Designing a minibinder against a YetF domain

How can a small protein grip a site that combines a strand's exposed backbone, nonpolar side chains and charges of both signs? Each polar group it covers gives up water and needs a partner in return. The target posing this problem is a YetF domain-containing protein from Clostridium, possibly just one domain of it.

Target sequence: MVNDIIIDGKIVDKNLKIAGIDKKWLQSELKKKSINNIEEVFYAGVDKNKKLIISKKYPDDFNPENKFGIQ

Starting binder, 86 residues: QLKKWTVEIEVEVDKDEYEIVEELFEENLEGKSDDVEILEVKRKEDEDSATITFVFGFYEDREGVIKFLRELFKKVKEELEEYEEQ

Predicted starting complex, target first:
């Protein structure tokens, strides 16, 4: 089962505890994925095996209102 | 107003699982809506694991994108767990 651990750049501390994960481990995993600022994360979930699923925001220059490259 | 987001998903998997996980994500992304367009799929392999990266476009507001991601991950993990239980 997947537990929500980061929503819209904010850690869900309660769910870290449920998943048996400390914040130090989470920060290390984020750095491995070149994520230095938690606000870059749209959503992160972890399964029962501590496998991380992360979605992050693409750079602002892909915003449709400002830059939609191929258009 | 709705916006088109470019969203990146990174999934860490065991090497034995990357093909099925990739397939499950692709099926669930394409099956969810005509508003989803897969732009790129990348793989990175280490000695014991692999990371699959999906880049896709999605038309929603910010809150809708987050809800979609939560539901997508939940569904894929449920399907993977059913596969592993066989």
């Amino acid at each position: 089962m997947v537990n929500d651990i980061i929503i819209d750049g904010k850690i869900v501390d309660k769910n870290l505890k449920i998943a048996g994960i400390d914040k130090k481990w989470l920060q290390s995993e984020l750095k491995k994925k070149s994520i230095n600022n938690i606000e870059e994360v749209f959503y992160a979930g972890v399964d029962k095996n501590k496998k991380l699923i992360i979605s992050k925001k693409y750079p602002d220059d892909f915003n449709p209102e400002n830059k939609f490259g191929i258009q | 107003q709705l916006k088109k987001w470019t969203v990146e998903i990174e999934v860490e998997v065991d090497k034995d699982e990357y093909e099925i996980v990739e397939e499950l994500f692709e099926e669930n992304l394409e099956g969810k809506s005509d508003d989803v367009e897969i732009l790129e799929v990348k793989r990175k392999e280490d000695e014991d694991s692999a990371t699959i990266t999906f880049v896709f476009g999605f038309y929603e507001d910010r809150e809708g994108v987050i809800k979609f991601l939560r539901e997508l991950f939940k569904k894929v993990k449920e399907e993977l767990e059913e596969y592993e239980e066989q």

All structures and binding effects here are computed rather than measured. At the start, the binder's first strand pairs with the target's backbone from L52 to K56, while its second helix lies across target F42, Y43 and I53. Every swap is made in the binder, and each variant is built on and compared with the best design so far.

What does K4->R + F73->Y + K77->E do to the interaction? Binder K4 rests on target F68, F73 on target Y43, I53 and S55, and K77 on target V2 and I53, with a salt bridge to D47. The predicted interaction loosens, and no reliable pose emerges. An acid facing target D47 could be responsible, but the swaps are not tested separately.

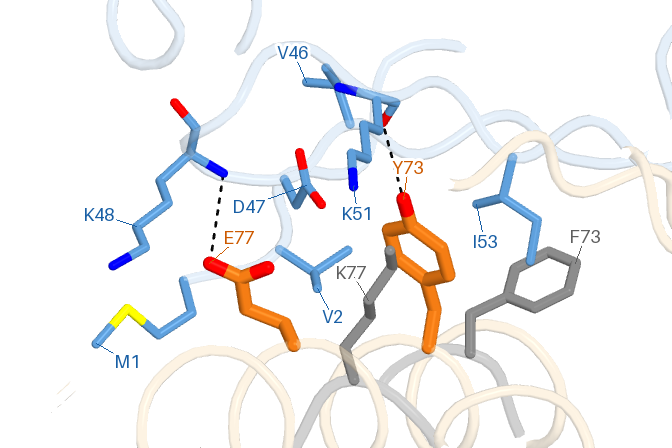
F73->Y and K77->E near target V2, D47 and I53, with old side chains gray, new ones orange and target residues blue. In every panel, a dashed line is a polar contact in that particular model; only those that persist from model to model count as bonds in the text.

Does V55->Y, at a third-strand valine touching target Y58, reduce the binder's hold? No, the predicted hold is about the same, and valine stays. The tyrosine meets target K67 and F68 instead, apparently an even trade.

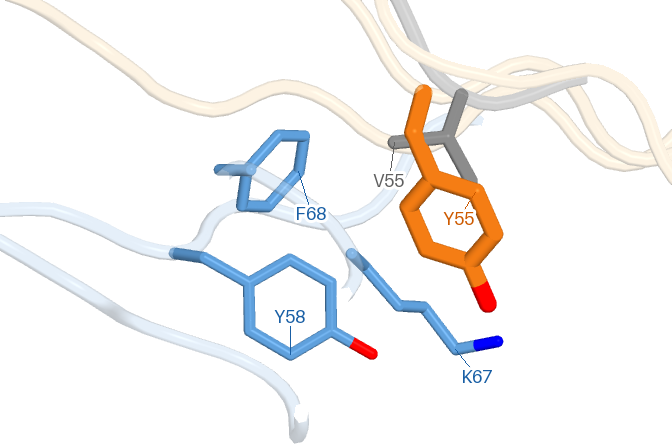
V55->Y with target Y58, K67 and F68.

Would binding be better or worse after R62->E? This second-helix arginine lies against target F42 and pairs with D8, but sits near the target's positive K57. Neither: predicted binding is similar, and arginine stays. Glutamate still touches target F42, now pairing with K57 and approaching the like charge of D8. Either residue seems to get one attraction and one repulsion.

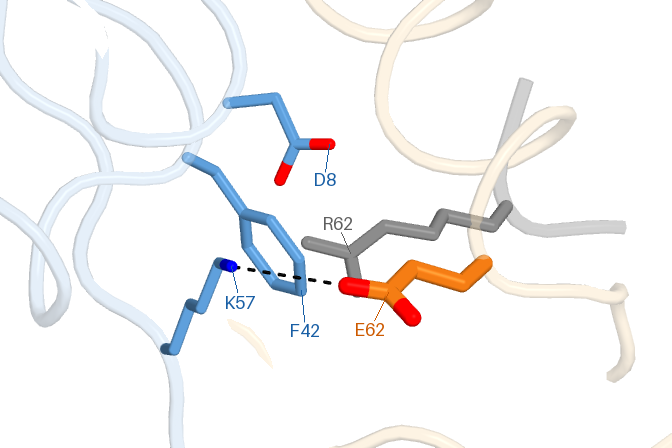
R62->E with target D8, F42 and K57.

What does R62->D do at the same spot among target D8, F42 and K57? It loosens the modelled interaction and leaves the pose uncertain. Since glutamate is tolerated, length is a likelier cause than charge: aspartate may fall short of target F42 and K57.

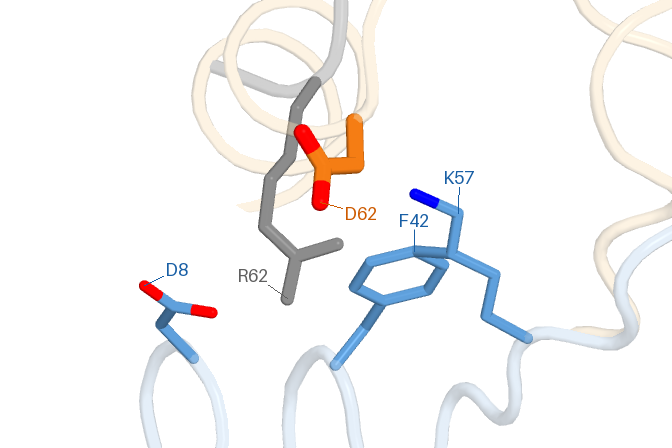
R62->D with target D8, F42 and K57.

Does I9->L, where the first strand's isoleucine only grazes target I53, I54 and S55, weaken the hold? No, the predicted hold becomes firmer, and L9 is carried forward. Leucine settles against target I53 and binder E12 gains a salt bridge to target K33, though binder V7 leaves target F42. Moving the side chain's branch away from the backbone probably improves the fit.

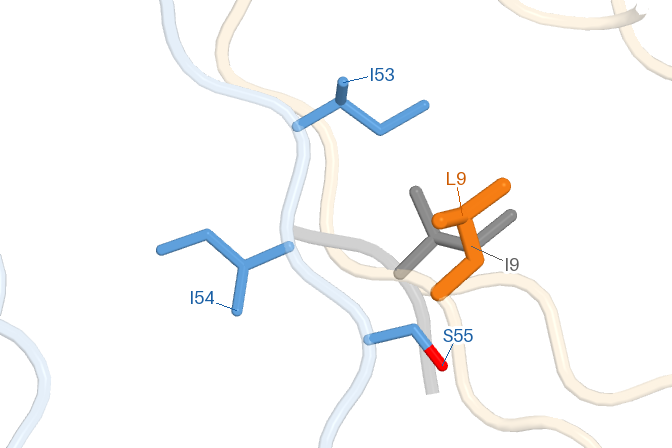
I9->L with target I53, I54 and S55.

Would the binder do better or worse with F73->H? In the best design so far, this helix phenylalanine covers target V2, Y43, G45, V46 and I53. Better, by prediction, and H73 is kept. Histidine retains the other contacts and hydrogen bonds to target Y43, suggesting that a smaller, polar ring suits this partly polar patch.

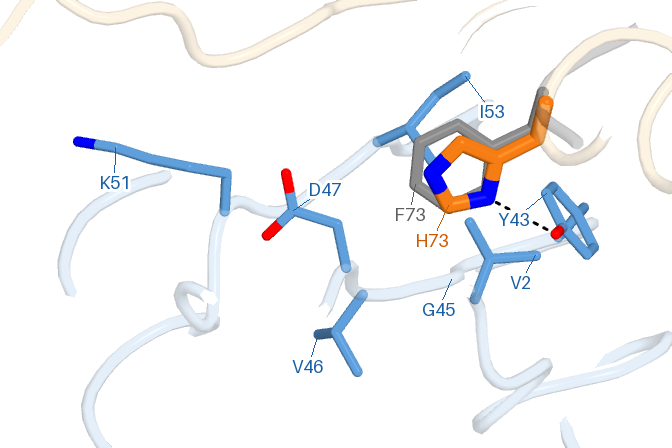
F73->H with target V2, Y43, G45, V46 and I53.

What follows from E10->N + R70->K + K77->I, whose old residues form salt bridges with target K33, D4 and D47 respectively? The computed interaction loosens. Binder N10 keeps its backbone bond to target I54, and binder K70 and I77 still touch the same neighbours, but the bridges vanish. Lost charge pairing is a plausible cause, though no single swap can be blamed.

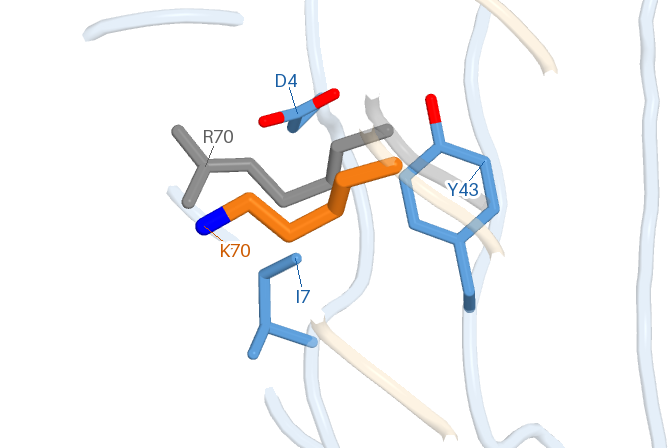
R70->K, one swap of this variant, with target D4, I7 and Y43.

Does R70->K alone reduce the hold? The arginine lies along target I7 and Y43 while pairing with D4. Yes, the predicted hold falls sharply, with no dependable pose. Lysine keeps the charge, so arginine's reach and flat, hydrogen-bonding tip probably matter. The contacts do not explain why the previous combination suffers less.

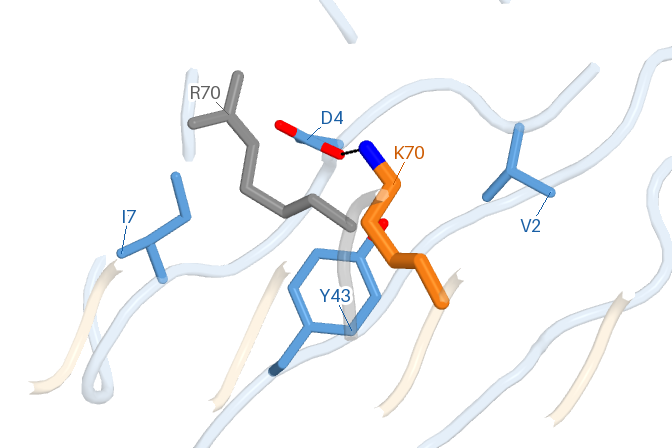
R70->K with target V2, D4, I7 and Y43.

Is binding better or worse after V13->D, at a first-strand valine that just brushes target K51? Far worse, in the prediction, and the binder cannot be placed with confidence. So slight a contact explains little; aspartate, a poor strand former, may unsettle the binder itself.

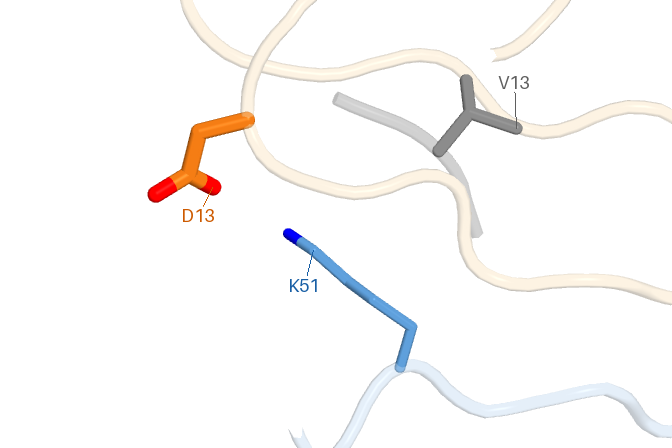
V13->D beside target K51, with the variant laid onto the earlier design's pose.

What does V7->Y do, replacing a first-strand valine that scarcely reaches target S55? It greatly loosens the predicted interaction. Tyrosine reaches target F42, but binder E12 loses contacts with target L52, and H73 leaves target V46. The bulky ring may gain its contact by shifting the rest of the interface.

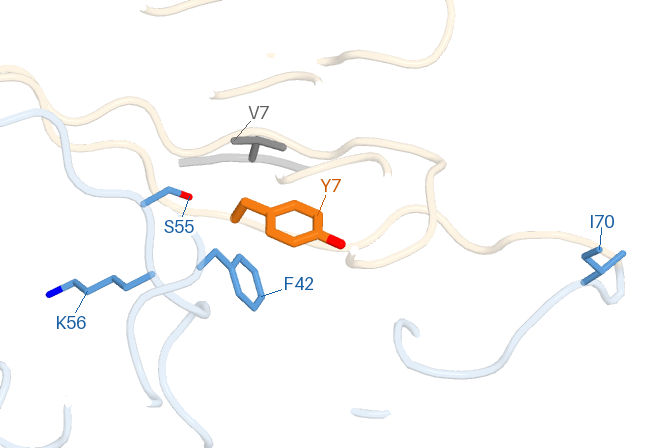
V7->Y with target F42, S55 and K56.

Does L9->I + E10->N + L69->F lessen the grip? Binder L9 touches target I53 and S55, E10 pairs with target K33 and the backbone of I54, and L69 rests on target Y43. Yes, the expected grip is much weaker, and no clear pose results. Undoing the helpful leucine probably contributes, while the lost charge and the larger ring may add to the cost.

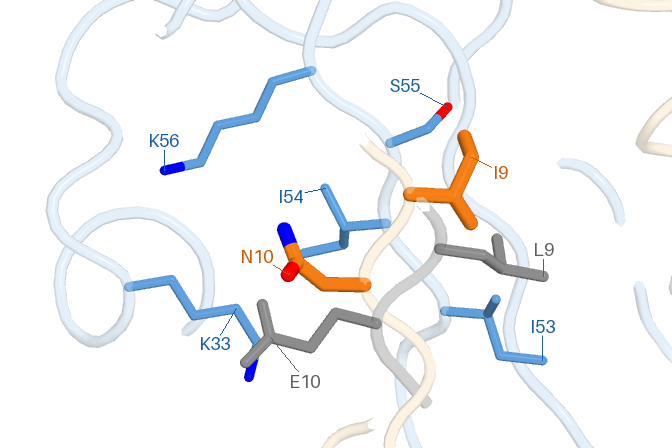
E10->N and L9->I with target K33, I53, I54 and S55.

Would the binder bind better or worse after K4->R + S33->R + V55->Y? None of the old residues now touches the target steadily. Better, as computed, and all three swaps are carried forward. The new residues make no lasting contact either, so the interface does not explain the gain, and no one swap earns the credit.

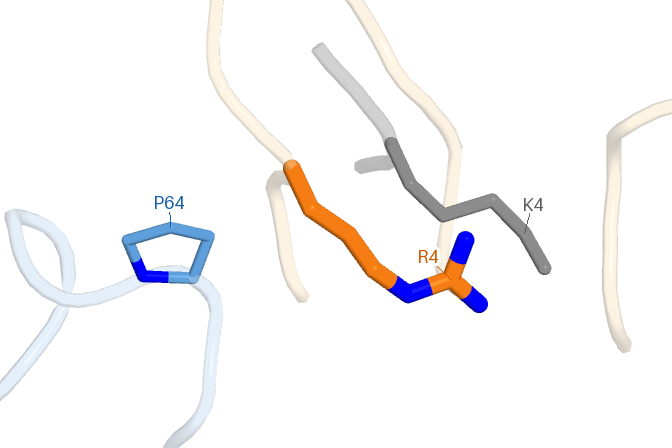
K4->R with target P64.

What does V13->F + I66->M + L69->V do to the interaction? Binder V13 skims target K51, I66 meets target I7 and F42, and L69 covers target F42 and Y43. The modelled interaction loosens greatly. Binder F13 still only skims its neighbour, M66 spreads to target D8 and Y43, and binder V69 and W5 both lose target F42 as the pose shifts. Disturbed packing around that ring is one possible cause.

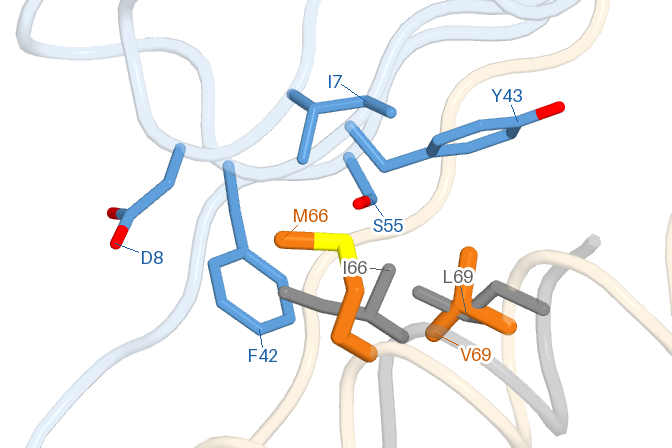
I66->M and L69->V with target I7, D8, F42 and Y43.

Does E45->I, at a second-strand position with no regular target contact, reduce the hold? Yes, the predicted hold drops steeply. Isoleucine makes no steady contact either, yet the binder moves and its E12 loses packing against target K33 and K51. The effect is presumably indirect, as local contacts offer no explanation.

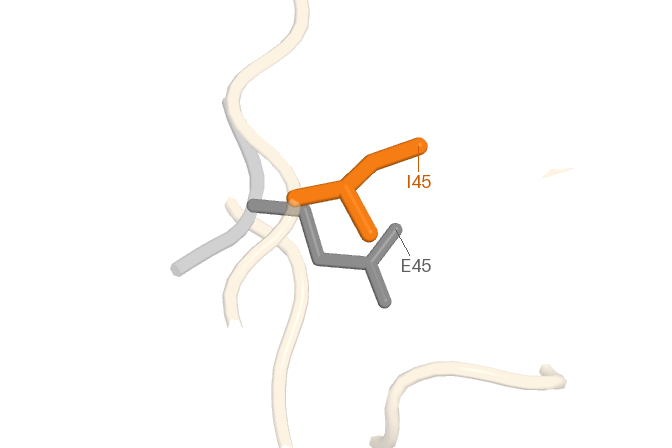
E45->I, with no target residue near enough to draw.

Would binding improve or worsen with L9->I + R62->I + R70->F? Binder L9 meets target I53, while R62 and R70 pair with target D8 and D4 and lean on F42 and Y43 respectively. It is predicted to worsen greatly, leaving no trustworthy pose. Nonpolar replacements cannot form those salt bridges, which may compound the loss of leucine.

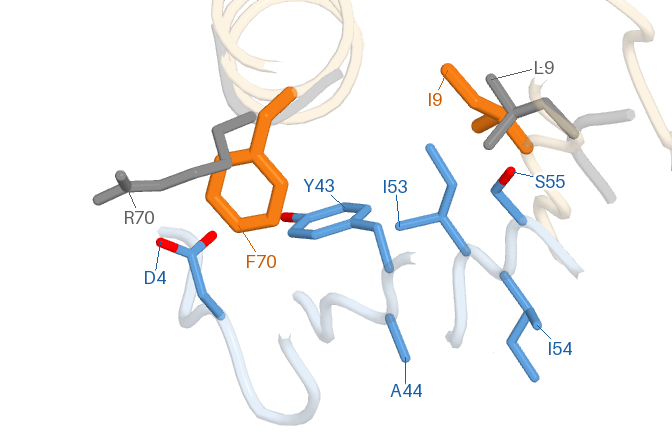
R70->F and L9->I near target D4, Y43 and I53, with the variant laid onto the earlier design's pose.

What does R70->K do now that the binder carries R4, R33 and Y55? The arginine at 70 still touches target Y43 and pairs with D4. Again the computed interaction loosens sharply and the pose is unresolved, strengthening the inference that charge alone is insufficient here.

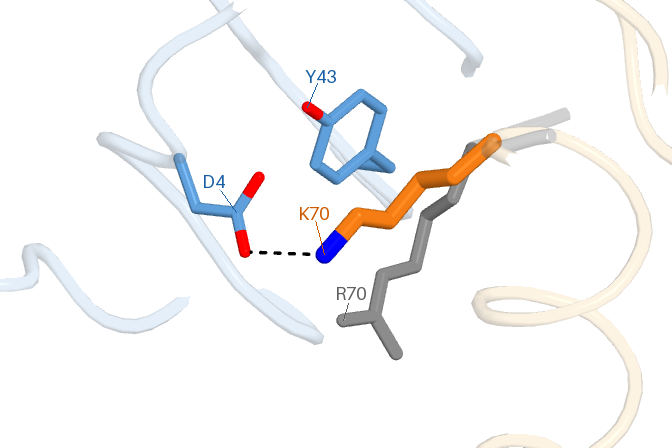
R70->K with target D4 and Y43.

Does V65->L, at a helix valine resting on target F42, weaken the hold? Yes, the predicted hold is reduced. Leucine still meets that ring, but neighbouring binder I66 moves from target I7 to D8. The extra bulk may push it toward a less suitable, charged partner.

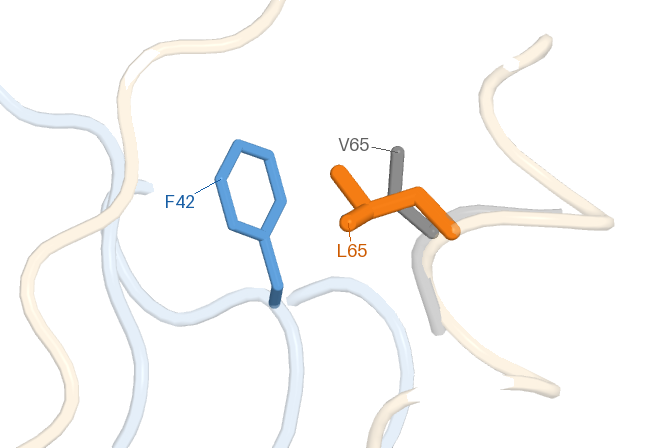
V65->L beside target F42, with the old binder laid onto the new pose.

Would the binder fare better or worse with L9->F + F25->N + K42->E? Its L9 and first-helix F25 both touch target I53, and its K42 has no steady partner. Far worse, by prediction. Binder F9 retains target I53, N25 loses it, and E42 pairs with target K67 in a shifted pose that separates binder E12 from target K33. Altered nonpolar packing may outweigh the new salt bridge.

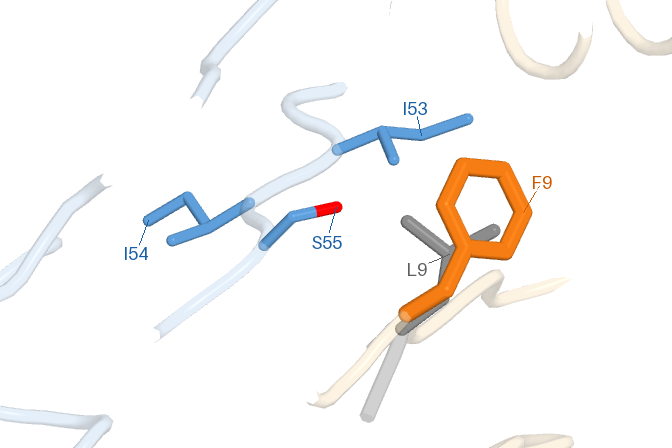
L9->F with target I53, I54 and S55.

What does V11->A do, at a first-strand valine lying against target I53? It loosens the predicted interaction. Alanine still touches that residue, but binder E12 loses its salt bridge to target K33 and a hydrogen bond to L52. Valine's bulk and preference for strands probably help position its neighbour.

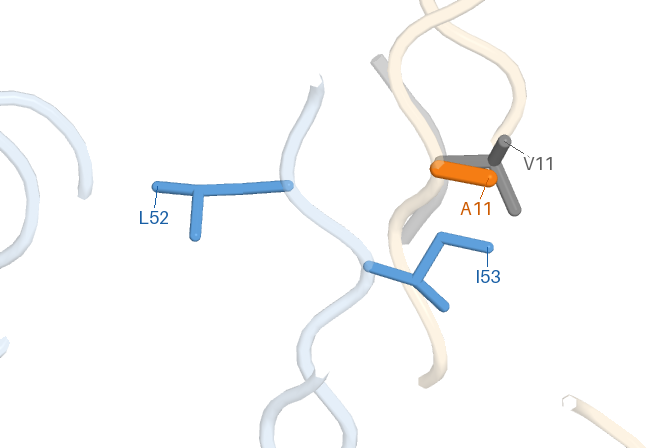
V11->A with target L52 and I53.

The best design overall carries K4->R + I9->L + S33->R + V55->Y + F73->H. It is predicted to bind far better than the start, with moderate confidence in the modelled interface.

Final binder: QLKRWTVELEVEVDKDEYEIVEELFEENLEGKRDDVEILEVKRKEDEDSATITFYFGFYEDREGVIKFLRELHKKVKEELEEYEEQ

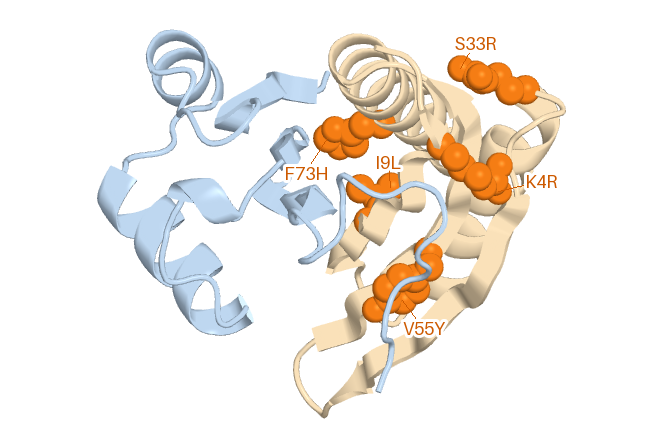
The final complex, with the target pale blue, the binder pale orange and side chains that differ from the start as orange spheres.

What, then, does this target want? The predictions favor a binder strand that bonds to the target's backbone through positions 8, 10 and 12, with binder L9 and V11, joined by F25, against target I53. Acids line this strand and the loop after it, E10 and E12 pairing with target K33 and D14 with target K51.

On the binder's helix, the predictions favor histidine at 73 to hydrogen bond with target Y43, and arginine at 70 to pair with target D4. Aliphatic V65, I66 and L69 surround target F42, and K77 pairs with target D47, although the last three positions are changed only in combinations. Position 62 accepts a long side chain of either charge.

The predictions disfavor lysine at binder position 70, aspartate at 13 or 62, extra bulk at 7 or 65, and alanine at 11. They also disfavor isoleucine at 45, a reminder that even a position off the interface can alter how the whole binder sits.